Substitutions in an antibody Fv against a bacterial thioesterase

An aspartate at the end of a strand, with arginines close by, marks the site on a bacterial thioesterase against which this antibody Fv is modelled. All structures, and all judgements of whether a substitution strengthens, weakens or preserves binding, are computed rather than measured.

Target sequence: MDLAATLTFTVTDDDTAVAVGSGSLPVLGTPRLLAWCEAATCAAIDPTLADGSTSVGTRIQFEHLAASPVGAEVEVTATASYADGRLVRFVVAARHGHGGKVVASGEVTRVVVDAERFLGRL

Starting binder: VH: QVQLQQSGPRLVRPSQTLSLTCAISGDSITSFFYSWSWIRQSPSRGLEWLGRTYYFFYWYNEYAVSVKSRITVNPDTSRNQFTLQLNSVTPEDTALYYCARLGFDSSTDYKDYWGQGTLVTVSS VL: QSALTQPASVSGSPGQSITISCTGTSSEIVSINKVTWYQQHPDKAPKVLLYYANKRPSGVSSRFSGSKSGNTASLTISGLQAEDQADYHCSSPTTSYTRVFGGGTKLTVL

This is the structural model for those sequences.
């Protein structure tokens, strides 16, 4: 079974660059869009995880290629491009609607960890 | 440039422990994105992945079921190397042993790095 | 018995295309989508040809391509050349975070 997920979000006033502190414009903030891409990677990997396991993001390469105004729908996809052991790399993309204008592209690497062990070693 | 250099004995007696060392240059054993594996090759069983160690906030190990009860792979951060210990060896453990960093290098390009190989004979 | 099964040998003539298969014996243990293909010449360490079933590292000829169907991954070598004579191995991660190899395939170029 391939590791993949698609999520759809609507941009709210709380998602803008000005709201999240990443800029001054009332358009979707880059950090929030990246968080939506990570949410897609979590949706893809979570069904495969044993009880007590989770994943953490680590390496990210990301391009934010188009602005999204409040009210825009953004479709985010994550598809695994490499997996070995606890490490999974995802190709992520965002578009205005299915098959629409590219809003973002990138890669997100996640590592599977035991939640209690990870937190206990902080 | 990443290089893996193996060392260790080439002859081990049955029931003893096989110990091999893999020294790393051009990369760090604590790099988050890499794992450090041991693989062996014999005519009867072909390539066999044995186990690995890697660091992601703490050390992980994974071992092949076939050797899980006898194997340990240990990192040594001060020497930037990792070791294979395989206990209670028999002649069936005779093989060409490789260490490897499998997967991606520090760029986005997929590349494995393999040591030179060590032929270990288990014999009386 | 390996969790990945390969034919012991295949052969072909220069210029032809050949295909080497790698079949998972249980989809609950290995995922054929994650297969890595290796080429190994005598007395050399294996070299990666493809990863994640069909992705090609830089520097690997486009004559090497991968596909998958059901529980079988396939390596296709087009425009067969004498230097393609080698052993070919498939490998996959397992659901328990380990790795397995197939038994290997000896390719003879006639």
């Amino acid at each position: 079974m391939d590791l993949a997920a698609t999520l759809t979000f609507t941009v709210t006033d709380d998602d803008t660059a000005v709201a999240v502190g990443s800029g001054s414009l009332p358009v979707l903030g880059t950090p929030r869009l990246l968080a939506w891409c990570e949410a897609a990677t979590c949706a893809a990997i979570d069904p495969t995880l044993a009880d007590g396991s989770t994943s953490v993001g680590t390496r990210i390469q990301f391009e934010h290629l188009a602005a999204s105004p409040v009210g825009a729908e953004v479709e985010v996809t994550a598809t695994a491009s490499y997996a070995d052991g606890r490490l999974v790399r995802f190709v992520v993309a965002a578009r205005h609607g299915h098959g629409g204008k590219v809003v973002a592209s990138g890669e997100v690497t996640r590592v599977v960890v035991d939640a209690e062990r990870f937190l206990g070693r902080l | 440039q990443v290089q893996l250099q193996q060392s260790g004995p080439r002859l081990v007696r049955p029931s003893q422990t096989l110990s091999l060392t893999c020294a790393i240059s051009g990369d760090s054993i604590t790099s988050f994105f890499y794992s450090w594996s041991w693989i062996r090759q014999s005519p009867s069983r072909g390539l066999e992945w044995l186990g690995r160690t890697y660091y992601f906030f703490y050390w992980y190990n994974e071992y092949a079921v076939s050797v899980k009860s006898r194997i340990t792979v240990n990192p040594d951060t001060s020497r930037n190397q990792f070791t294979l210990q395989l206990n209670s060896v028999t002649p069936e453990d005779t093989a060409l042993y490789y260490c490897a960093r499998l997967g991606f290098d520090s760029s986005t390009d997929y590349k494995d790095y393999w040591g030179q190989g060590t032929l270990v004979t288990v014999s009386s | 018995q390996s969790a990945l099964t390969q034919p012991a040998s295949v052969s072909g003539s220069p210029g032809q295309s050949i295909t080497i298969s790698c079949t998972g014996t249980s989809s609950e243990i290995v995922s054929i989508n994650k297969v890595t293909w290796y080429q190994q010449h005598p007395d050399k360490a294996p070299k990666v040809l493809l990863y994640y079933a069909n992705k090609r590292p830089s520097g690997v000829s486009s004559r090497f391509s991968g596909s998958k169907s059901g529980n079988t991954a396939s390596l296709t070598i087009s425009g067969l050349q004498a230097e393609d004579q080698a052993d070919y191995h498939c490998s996959s991660p397992t659901t328990s975070y380990t790795r397995v190899f197939g038994g290997g395939t000896k390719l003879t170029v006639l």

Numbering runs sequentially along each chain and follows no antibody scheme. Binder residues are marked heavy or light, and the rest belong to the target. The aspartate, D84, initially forms salt bridges with heavy R52 and light R99. Each design is made from the running best, at first the starting binder.

Upon light R99F, in CDR-L3, the complex is predicted to form less readily. Arginine pairs with target D84, whereas phenylalanine only grazes it. Heavy F104 gains contact with D84, but in this setting that apparently cannot replace the charge pair. The substitution is dropped.

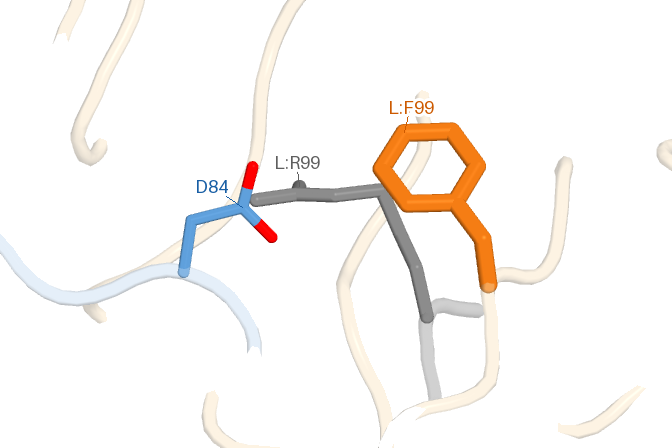
Light R99F beside target D84, with the old side chain gray, the new one orange and target residues blue. The close-ups each come from a single predicted structure, whose polar contacts are dashed; only those that persist from model to model count as bonds in the text.

If the binder takes on light Y52K and light R99K, its engagement is expected to be severely impaired. The CDR-L2 tyrosine lies against target A80, S81 and Y82, and the arginine bridges to D84. The variant cannot be placed reliably, so its contacts are unknown and neither lysine can be blamed alone. Both are discarded.

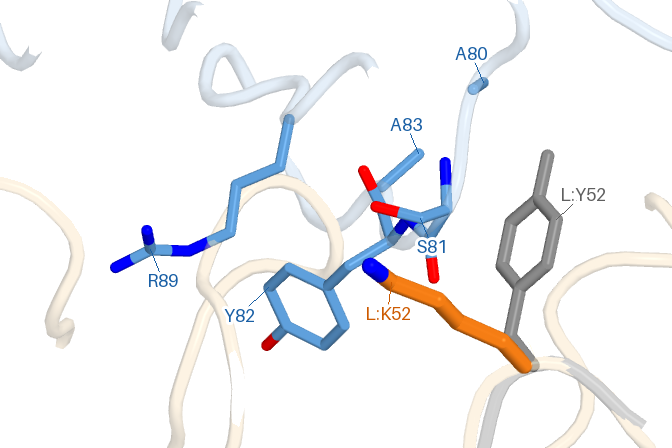
Light Y52K, laid onto the earlier pose, with target A80, S81, Y82, A83 and R89.

The light Y52R variant, modelled with the target, is seemingly a weaker binder. Aromatic packing along target A80 to Y82 gives way to a positive charge near R89, suggesting repulsion. Heavy Y54 also loses R86, although heavy D105 gains a salt bridge to R59. The tyrosine stays.

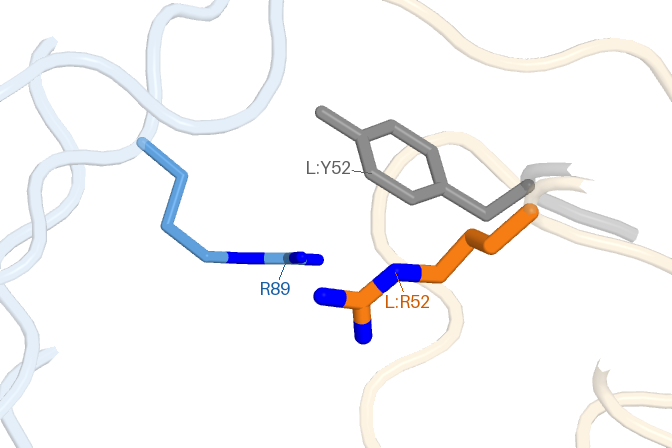
Light Y52R near target R89, with the old binder laid onto the new pose.

With heavy S106A, in CDR-H3, the predicted hold on the target is about unchanged. Serine has no steady contact, while alanine hydrogen-bonds to target R89 through its backbone. Heavy D105 pairs with R59, but heavy Y110 leaves Y82 and light N33 leaves D2, so gains and losses may cancel. The substitution is not kept.

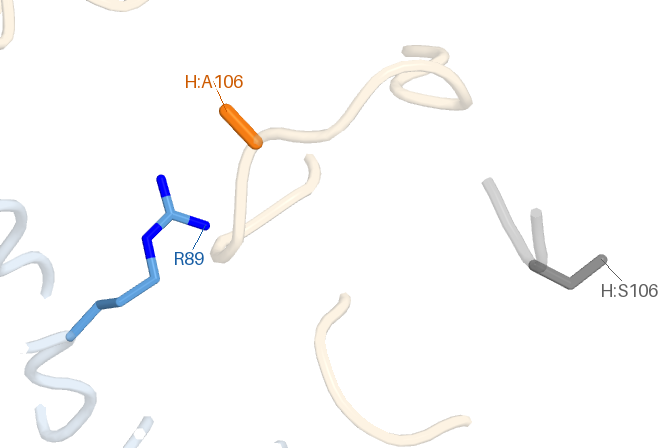
Heavy S106A near target R89, with the old binder laid onto the new pose.

Upon light K55N, in CDR-L2, the modelled complex forms less readily. Lysine rests against target S81, and asparagine, perhaps too short to reach, finds no lasting partner. The hydrogen bond from light N33 to D2 also disappears. The starting binder remains the running best.

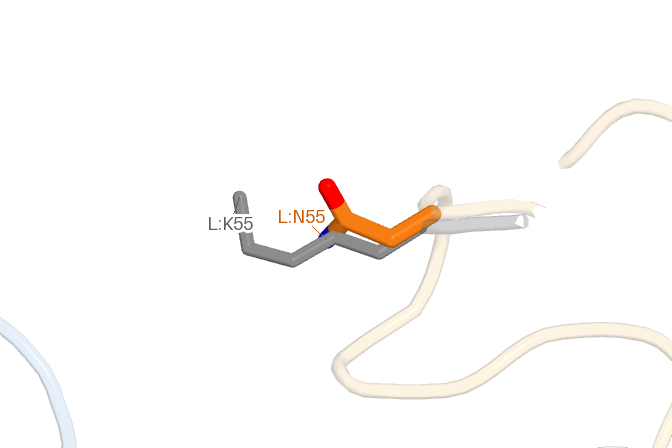
Light K55N, with the old binder laid onto the new pose and no target residue close enough to draw.

If the binder takes on heavy Y58R, its predicted engagement is impaired. This CDR-H2 tyrosine packs against R117, F118 and R121 on a target helix. Another positive charge would plausibly be unwelcome between those arginines, though the variant's pose is too uncertain to confirm it. The tyrosine is retained.

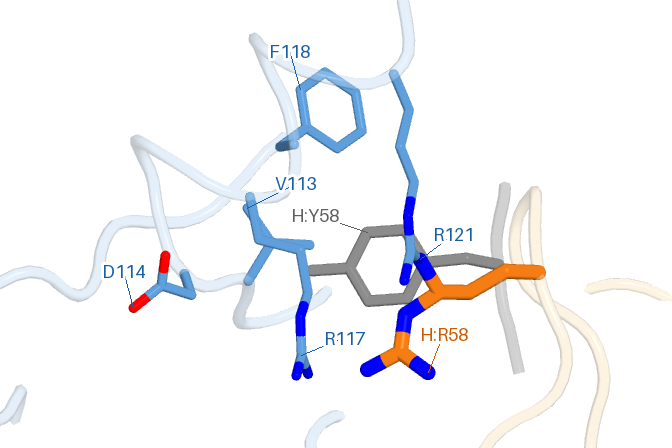
Heavy Y58R with target V113, D114, R117, F118 and R121.

The heavy S31T variant is, as modelled, seemingly a stronger binder. Neither serine nor threonine at this CDR-H1 position touches the target steadily, so the contacts do not explain the gain. This design becomes the running best.

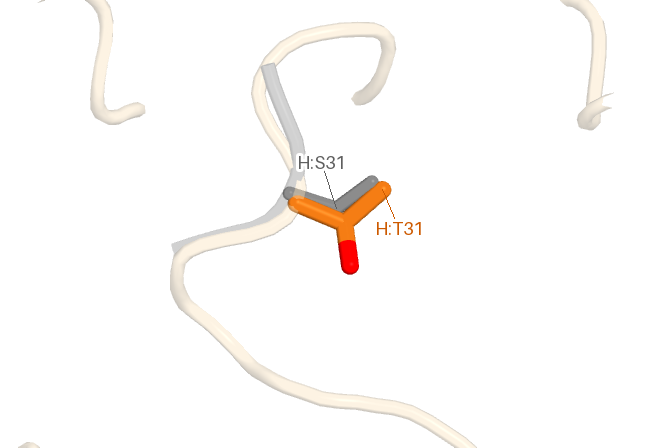
Heavy S31T, with no target residue close enough to draw.

With heavy F33Q and light S31H, the computed hold loosens. In CDR-H1, glutamine still lies against target R59, while the CDR-L1 position has no steady contact before or after. A ring may suit the flat arginine group better than an amide does, but the two substitutions cannot be separated. Neither is kept.

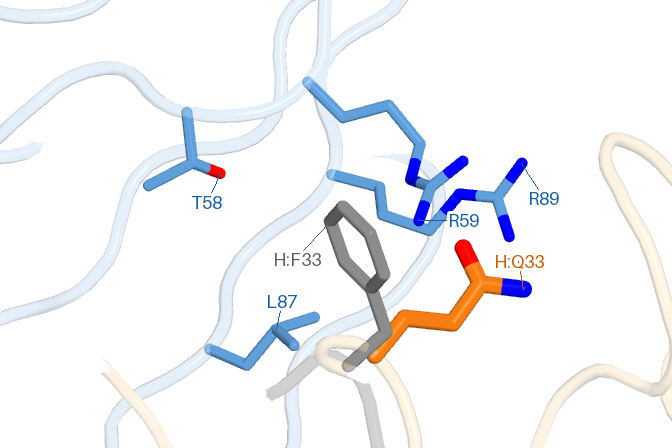
Heavy F33Q with target T58, R59, L87 and R89.

Upon light K34F, in CDR-L1, the complex is expected to form less readily. Lysine touches target A83, and phenylalanine spreads over A80, Y82 and A83. Meanwhile light Y52 trades its packing against Y82 for a hydrogen bond to the A80 backbone, so the two binder rings may compete for one surface. The lysine stays.

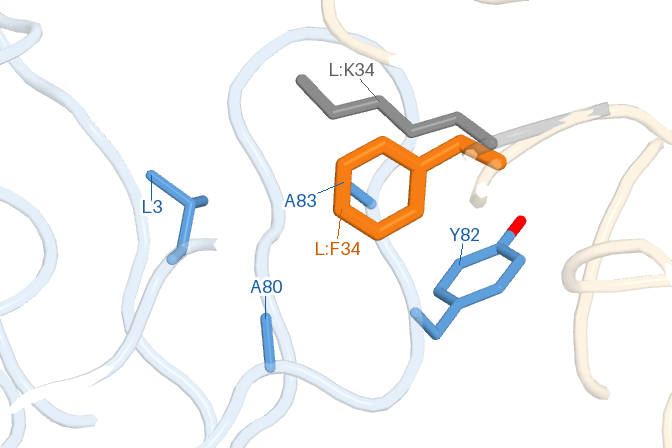
Light K34F with target L3, A80, Y82 and A83.

If the binder takes on heavy F56Y and light R99K, its engagement is predicted to suffer. The CDR-H2 ring still covers target V56, T58, V111 and V113, and lysine preserves the salt bridge to D84. The contacts thus offer no clear cause, though a hydroxyl among valines or a change in bridge geometry could be costly. Both substitutions are dropped.

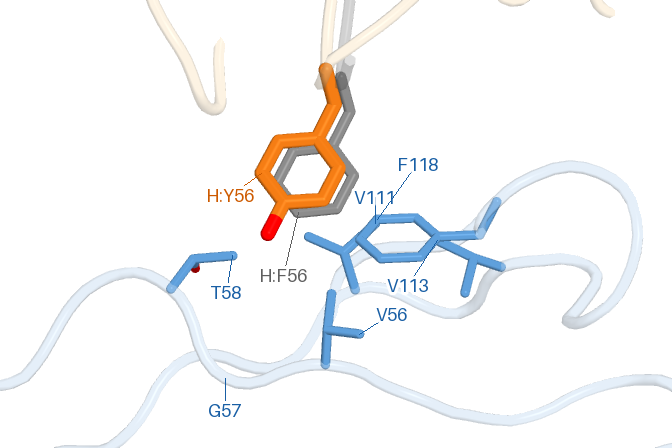
Heavy F56Y with target V56, G57, T58, V111, V113 and F118.

The heavy F104M variant, modelled in the complex, appears to bind more strongly. Phenylalanine in CDR-H3 sits against target Y82 and R89, whereas methionine lies against D84 in a shifted pose. Heavy F56 moves off V56 and T58 and gains L87, heavy F57 takes up V56, and heavy Y54 hydrogen-bonds to the R86 backbone. The flexible side chain may let the loops settle better, even though heavy E62 loses its salt bridge to R86. The substitution joins heavy S31T in the running best.

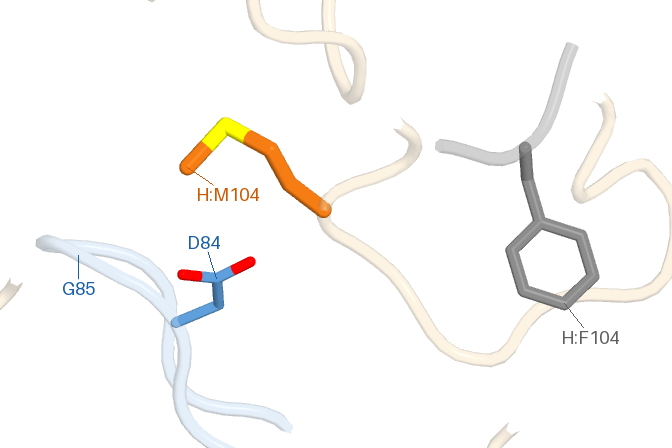
Heavy F104M with target D84 and G85, the old binder laid onto the new pose.

With light P93L, in CDR-L3, the predicted hold loosens. Proline spans target Y82, A83 and D84, while leucine meets only D84. The compact, rigid ring probably fits this strand better, despite a new backbone hydrogen bond from heavy M104 to Y82 in the variant. Proline is retained.

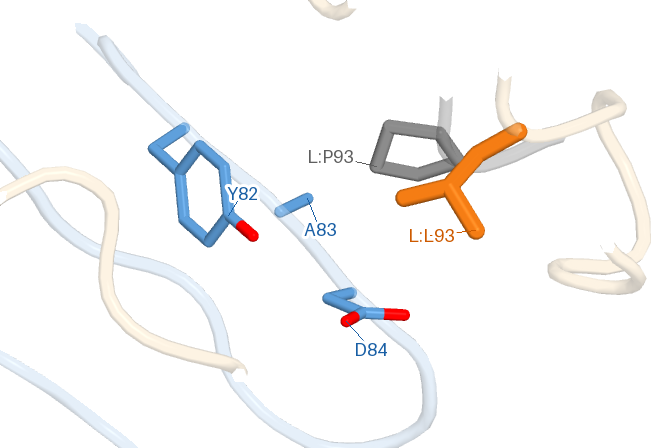
Light P93L with target Y82, A83 and D84.

Upon heavy G103T and light R99F together, the complex is computed to form more readily. Threonine in CDR-H3, like glycine, only brushes target D84, and phenylalanine again gives up the salt bridge there. Elsewhere heavy Y58 gains F118, heavy M104 gains L87, and the backbone of heavy D105 hydrogen-bonds to R59. Light R99F was unfavorable in the starting binder, so context seems to matter, but neither substitution can be credited alone. Both enter the running best.

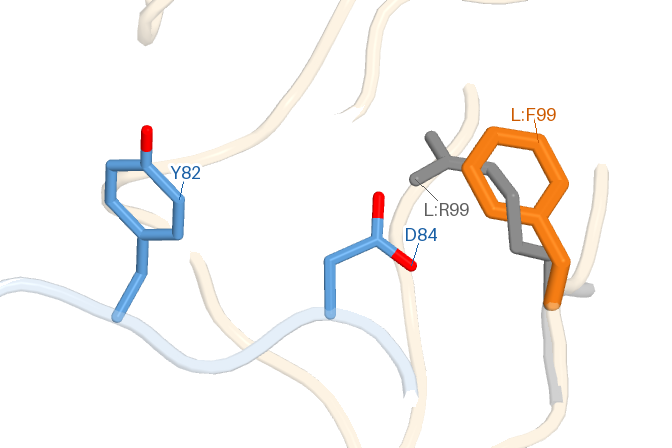
Light R99F with target Y82 and D84.

If the binder takes on heavy F57L, in CDR-H2, its engagement is expected to weaken. Phenylalanine reaches target V56, T58 and F118, while leucine keeps only F118, probably because it is too small to span strand and helix. Heavy F33 and heavy D105 also lose L87. The substitution is discarded.

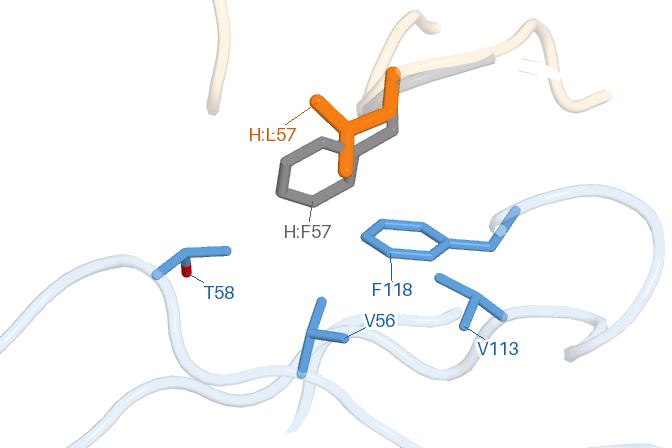
Heavy F57L with target V56, T58, V113 and F118.

The modelled heavy Y60F variant seems no different as a binder. This CDR-H2 ring still rests on target R86 but loses its hydrogen bond to the V112 backbone, suggesting that the hydroxyl adds little. The running best keeps its tyrosine.

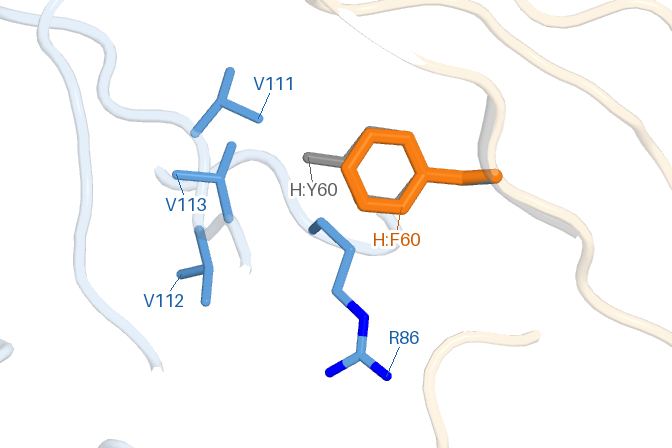
Heavy Y60F with target R86, V111, V112 and V113.

The best design overall carries heavy S31T, heavy G103T, heavy F104M and light R99F. It is predicted to bind far better than the start, and its interface is modelled with confidence.

Final binder: VH: QVQLQQSGPRLVRPSQTLSLTCAISGDSITTFFYSWSWIRQSPSRGLEWLGRTYYFFYWYNEYAVSVKSRITVNPDTSRNQFTLQLNSVTPEDTALYYCARLTMDSSTDYKDYWGQGTLVTVSS VL: QSALTQPASVSGSPGQSITISCTGTSSEIVSINKVTWYQQHPDKAPKVLLYYANKRPSGVSSRFSGSKSGNTASLTISGLQAEDQADYHCSSPTTSYTFVFGGGTKLTVL

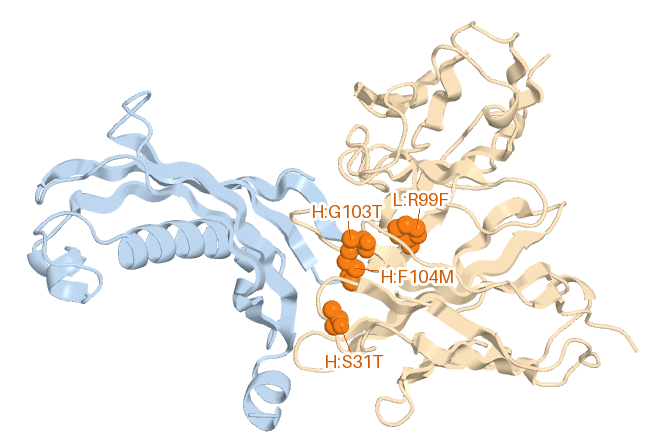
The whole final complex, with the target pale blue, the binder pale orange and side chains that differ from the start as orange spheres.

The predictions favor an aromatic CDR-H2: heavy F56 on target L87 and V111, heavy F57 across V56, T58 and F118, heavy Y58 against the helix, and either tyrosine or phenylalanine at heavy position 60 over R86. In CDR-H3 they favor flexible heavy M104 beside D84 and L87, while acidic heavy D105 pairs with R59 and R89 in the final model. Along the strand from Y82 to D84, they favor aromatic light Y52, compact light P93 and basic light K34. Target D84 ends up paired with heavy R52 and light K34, and phenylalanine at light position 99 is favored only alongside the heavy-chain substitutions. The predictions argue against placing arginine near the target's own arginines, shrinking heavy F57 or light K55, and putting bulkier hydrophobic side chains in place of light K34 or light P93.